A binder for this site on ferrous iron transport protein A faces a problem of mixed chemistry. Oily leucine, methionine, phenylalanine and proline side chains lie beside charged and polar groups, so the binder has to cover a nonpolar surface while accommodating neighbours that normally face water.

The target sequence is: MFEFFFYCLFLQCELNLNKVNTTLDLLKRNEKGVIADFDMHKVPLKLLEMGCLPGNAVELLEVAPLGDPIYFCINDTHLSIRKELAREIVVSLEGDLK

The starting design is a 93-residue minibinder: SHRVESAIITLKFYKRKALAPGGGLSQREVNKIARMLRRIIKSVDVSEQLKRIVAKAIRELERAKRNRRSNDEIANNITALIFLMKYVRRRLQ

All structures here are predicted, and the binding outcomes are computed from their interfaces rather than measured. The binder meets the target through its third and fourth helices. Each variant is made from the incumbent, the best design so far, and compared with it. Mutations always belong to the binder, as does any residue not marked as the target's.

Q: In helix 3, Leu50 grazes target Leu45, while Ile53 rests against target Leu45, Leu48 and Glu49. What does L50F/I53S do?

A: Computed binding goes down, and the variant has no reliable placement on the target. Serine probably gives up the nonpolar cover that isoleucine supplies, though the bulkier Phe50 could also be responsible. The starting design remains the incumbent.

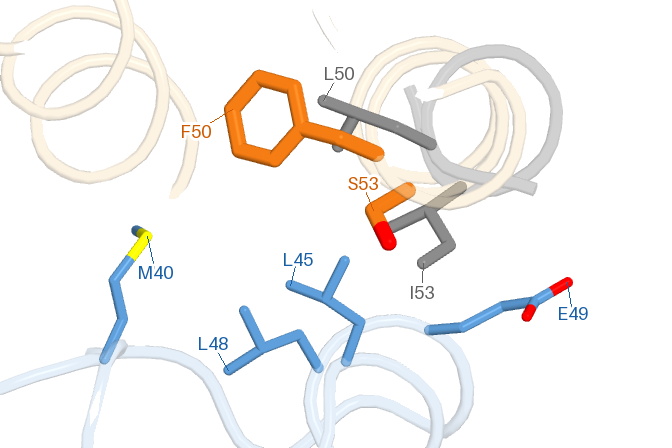
L50F/I53S is shown with old side chains in gray, new ones in orange, and target Met40, Leu45, Leu48 and Glu49 in blue. Here and below, any dashes link polar atoms that lie close in one sampled model; only those that persist from model to model count as bonds in the text.

Q: Ser47, in a loop, makes only glancing contact with target Leu45, as does Leu50. How does S47M/L50H fare?

A: It brings a large predicted loss and is dropped. No trustworthy complex emerges, and the faint original contacts explain little. Leu50 may help hold the binder's own helices together, but its role cannot be separated from that of Ser47.

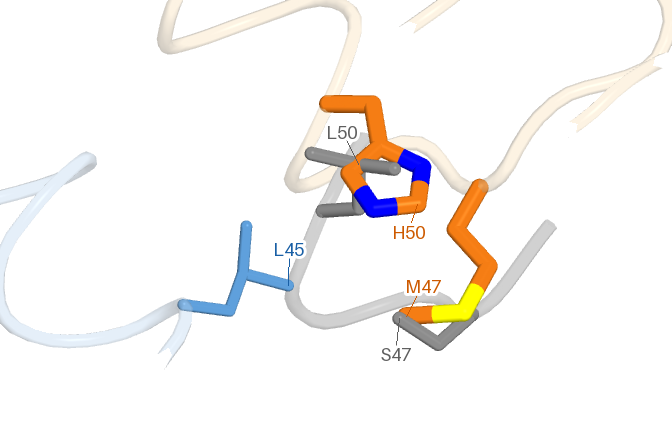
S47M/L50H is shown beside target Leu45.

Q: Lys86 in helix 4 just brushes target Met40. What follows from K86Y?

A: The predicted effect is neutral, so the incumbent stays. Tyrosine touches target Met40 as lightly as lysine does, suggesting that the ring finds little extra surface to cover.

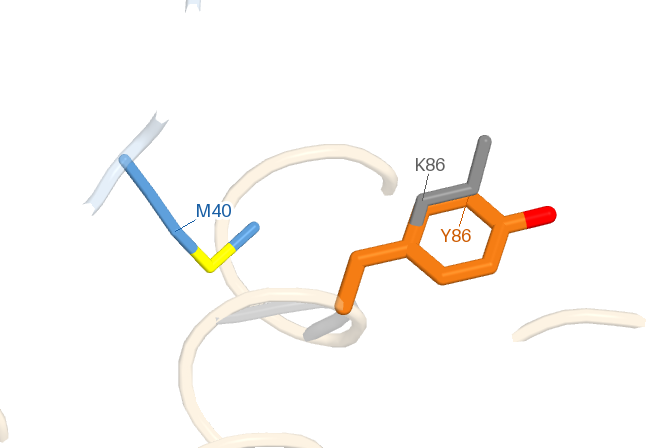
K86Y is shown near target Met40, with the old binder laid onto the new pose.

Q: Ala80 in helix 4 sits against target Leu53. What happens when A80I enlarges it?

A: The predicted effect is negative, and alanine is retained. The bound arrangement becomes uncertain. A plausible reading is that the helix lies close to the target here, with room for a methyl group but not a branched side chain.

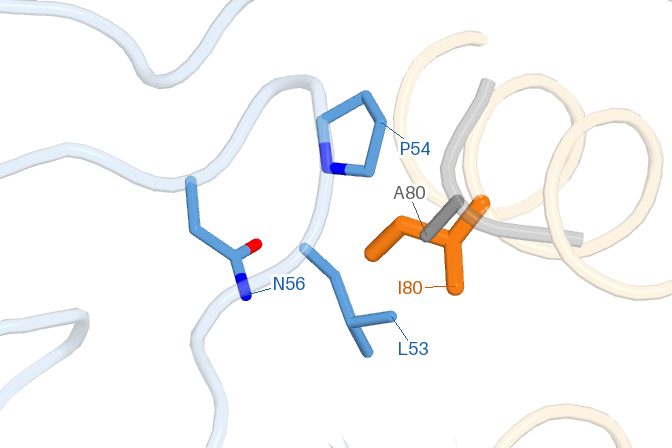
A80I is shown with target Leu53, Pro54 and Asn56.

Q: In helix 4, Asp72 has no lasting target contact, whereas Phe83 touches target Phe38, Met40, Leu48, Leu53 and Pro54. What comes of D72Y/F83M?

A: The pair gives a predicted loss and is set aside. With no dependable pose, new contacts cannot be assigned. Flexible methionine may fill this nonpolar patch less well than a flat ring, although Tyr72 could contribute.

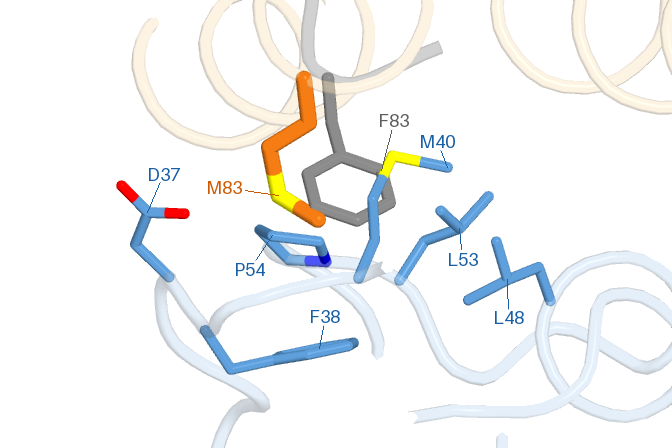
F83M is shown among target Asp37, Phe38, Met40, Leu48, Leu53 and Pro54.

Q: Ile53 meets target Leu45, Leu48 and Glu49, and Leu84 in helix 4 leans on target Leu53. How does I53W/L84M compare?

A: Computed binding goes down sharply, leaving the incumbent in place. The variant has no well-defined docking position. Both replacements are hydrophobic, so shape is the likelier problem, perhaps because tryptophan is too broad for the space against the target's helix.

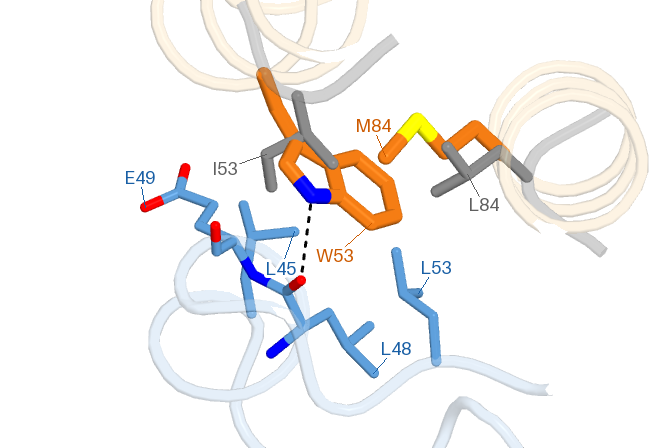
I53W/L84M is shown against target Leu45, Leu48, Glu49 and Leu53.

Q: F83Y adds a hydroxyl to the ring that lies among target Phe38, Met40, Leu48, Leu53 and Pro54. What is its effect?

A: Computed binding is about unchanged, and Phe83 stays. Tyrosine contacts the same target residues, which suggests that the shared ring does the work and the hydroxyl is simply tolerated.

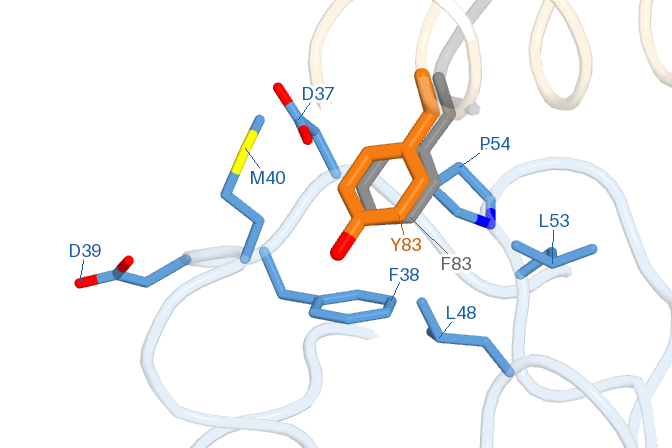
F83Y is shown with target Asp37, Phe38, Asp39, Met40, Leu48, Leu53 and Pro54.

Q: Asn77 in helix 4 has no consistent partner on the target. What does N77K do?

A: It gives a large predicted gain and becomes the incumbent. Lys77 forms hydrogen bonds to target Asn56 and Asn75. Its longer side chain probably carries a donor group to acceptors that asparagine cannot reach. As the only mutation, it can take the credit.

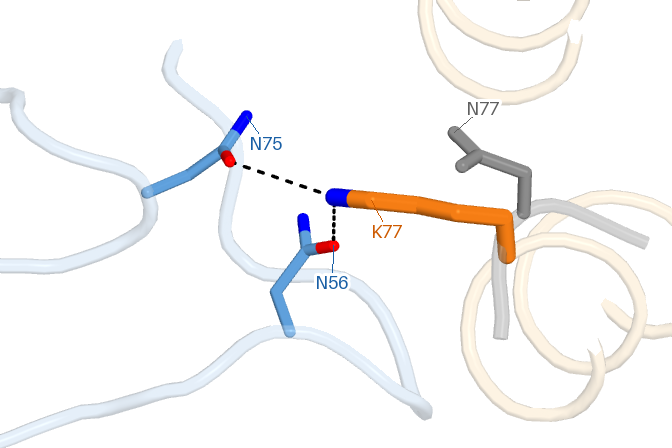
N77K is shown beside target Asn56 and Asn75.

Q: Leu50 lightly touches target Leu45, and Leu84 lies against target Leu53. With Lys77 in place, what comes of L50D/L84F?

A: The predicted effect is strongly negative, and both leucines stay. No credible bound pose is available to inspect. Aspartate may put a charge in a partly buried position, phenylalanine may crowd the interface, or both.

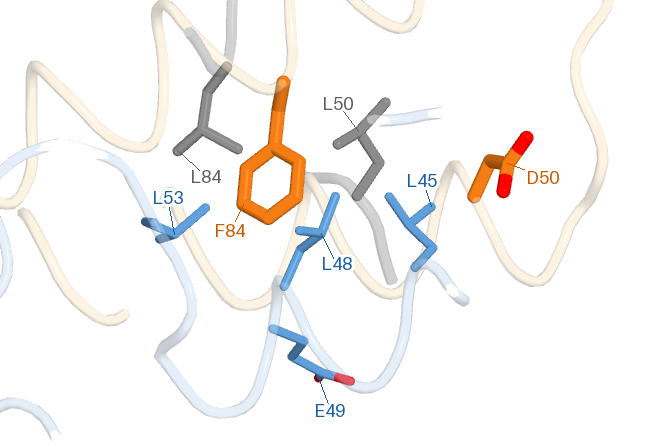
L50D/L84F is shown with target Leu45, Leu48, Glu49 and Leu53.

Q: Lys77 bonds to target Asn56 and Asn75. Ala80 touches target Leu53 and now shares a backbone-to-backbone hydrogen bond with target Pro54. How does K77L/A80M fare?

A: A large predicted loss rules it out, and its position on the target is unresolved. Leucine cannot make lysine's side-chain hydrogen bonds. Methionine at 80, like isoleucine earlier, may also be too big to let the helix approach closely.

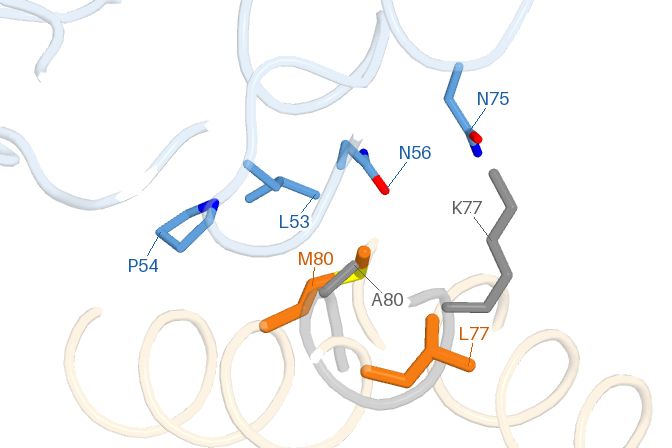
K77L/A80M is shown near target Leu53, Pro54, Asn56 and Asn75.

Q: Toward the end of helix 4, Tyr87 covers target Met40, Leu45 and Leu48, while Arg90 lies against target His41 and hydrogen-bonds to it. What follows from Y87L/R90S?

A: Computed binding goes up, and both mutations join the incumbent. Leu87 keeps only the contact with target Met40, and Ser90 merely skims target Met40 and His41. These reduced contacts do not explain the result. Smaller side chains might let the rest of the helix settle more comfortably, but neither mutation is tested alone.

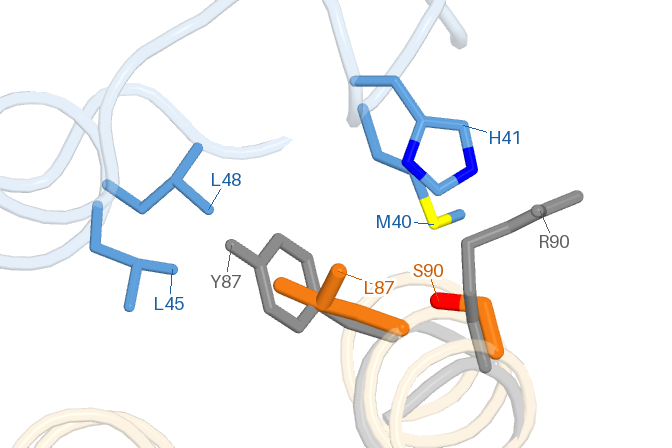
Y87L/R90S is shown with target Met40, His41, Leu45 and Leu48.

Q: Ile53 still rests on target Leu45, Leu48 and Glu49, and Arg91 in helix 4 grazes target Leu45. What does I53F/R91G do?

A: Computed binding drops steeply, so neither mutation is kept. The modelled complex is too uncertain to read. Variants carrying serine, tryptophan and phenylalanine at 53 all fall behind, consistent with a need for isoleucine's shape. Each has a second mutation, however, and here glycine could loosen the helix.

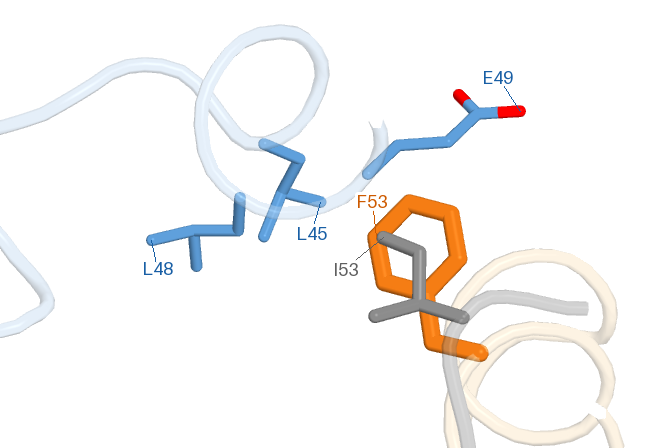
I53F is shown against target Leu45, Leu48 and Glu49.

Q: Thr79 in helix 4 touches target Pro54, at the edge of the nonpolar patch under Phe83. How does T79Y/F83I compare?

A: The result is a predicted loss, and the incumbent stands. Tyr79 contacts target Pro54 and Asp37, hydrogen-bonding to the latter, but Ile83 reaches only target Met40 and Pro54. Ala80 shifts its packing from target Leu53 to target Pro54 and loses its backbone hydrogen bond, while Lys86 settles onto target Met40. The new contacts apparently fail to make up for the missing ring and the altered seating.

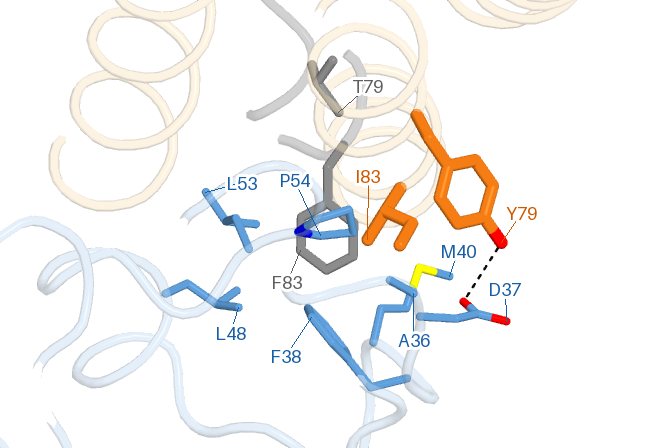
T79Y/F83I is shown among target Ala36, Asp37, Phe38, Met40, Leu48, Leu53 and Pro54.

Q: Leu11 in helix 1 makes no persistent contact with the target. What is the effect of L11S?

A: There is no clear predicted gain or loss, and the mutation is not adopted. Serine also finds no target partner, as expected for a position away from the interface.

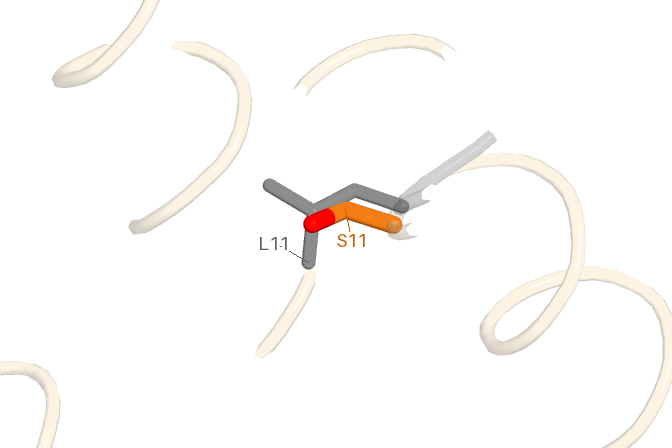
L11S is shown with no target residue near enough to draw.

Q: Glu60 in helix 3 hydrogen-bonds to target Asn75, and Lys86 brushes target Met40. What comes of E60W/K86L?

A: The predicted effect is strongly negative, and the variant is discarded. Leu86 sits against target Met40, but Trp60 has no stable partner. Other hydrogen bonds vanish too: Lys56 to the backbone of target Glu49, Lys77 to target Asn56, and Ala80 to target Pro54. Glu60 may support a wider polar network, though Leu86 could share the blame.

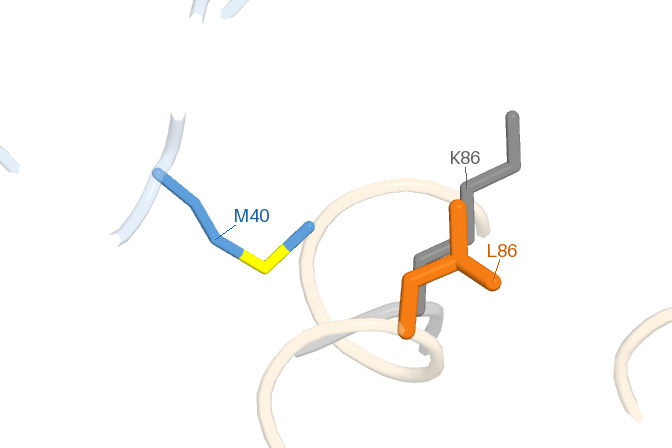
K86L is shown beside target Met40.

Q: Asp72 lacks a steady target partner, and Lys86 has only its slight contact with target Met40. How does D72Q/K86R fare?

A: The predicted effect is positive, making this the incumbent. Arg86 forms a salt bridge with target Asp37 and lies against target Met40, while Gln72 remains without a partner. Arginine's long reach and broad charged tip may provide a pairing that lysine, tyrosine and leucine do not. Removing the negative charge at 72 could also help.

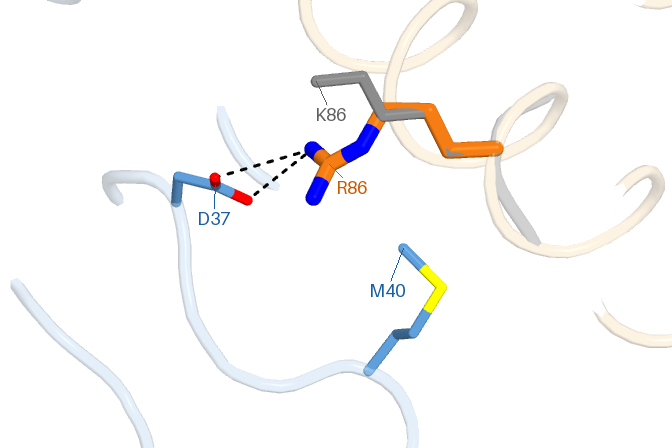
K86R is shown with target Asp37 and Met40.

Q: Lys56 in helix 3 donates a hydrogen bond to the backbone of target Glu49. What does K56N do?

A: Computed binding holds roughly level, and lysine stays. The shorter asparagine makes no lasting target contact, so this hydrogen bond seems to add little, perhaps because water can replace it.

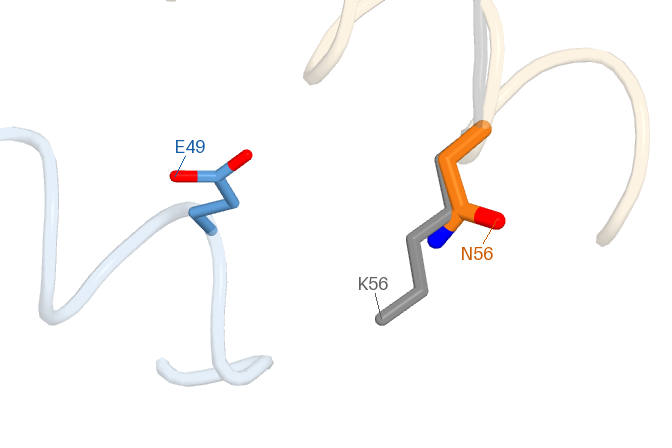
K56N is shown near target Glu49.

The best design overall carries D72Q/N77K/K86R/Y87L/R90S. It shows a large predicted gain over the start, and its interface is modelled with confidence.

Its sequence is: SHRVESAIITLKFYKRKALAPGGGLSQREVNKIARMLRRIIKSVDVSEQLKRIVAKAIRELERAKRNRRSNQEIANKITALIFLMRLVRSRLQ

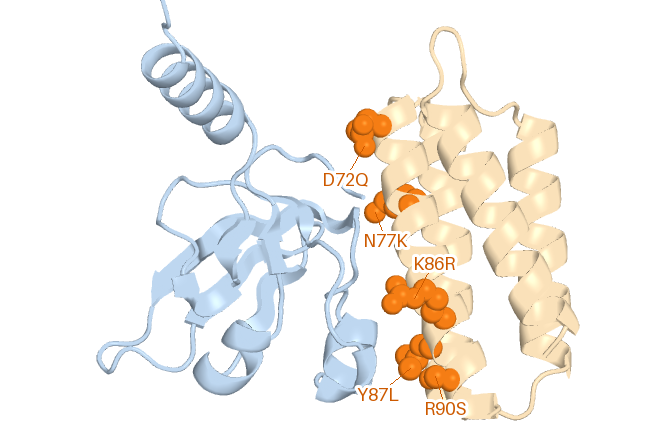
The whole final complex is shown with the target in pale blue, the binder in pale orange, and side chains that differ from the start as orange spheres.

The predictions favor a closely fitted nonpolar centre. Binder position 83 suits an aromatic ring, phenylalanine or tyrosine, over target Phe38, Met40, Leu48, Leu53 and Pro54. Position 80 suits a small alanine beside target Leu53. Ile53 and Leu84 complete the packing and, with Leu50, appear worth keeping, although the evidence for these comes from paired mutations.

Around that centre, the predictions favor polar side chains long enough to reach specific partners. The clearest case is Lys77, bonding to target Asn56 and Asn75. Paired mutations also support Glu60 facing target Asn75, Arg86 facing target Asp37 in a design with Gln72, and the smaller combination of Leu87 and Ser90. The changes to avoid are extra bulk at 80, loss of the ring at 83, very small or aromatic residues at 53, and hydrophobic replacements at 60 or 77.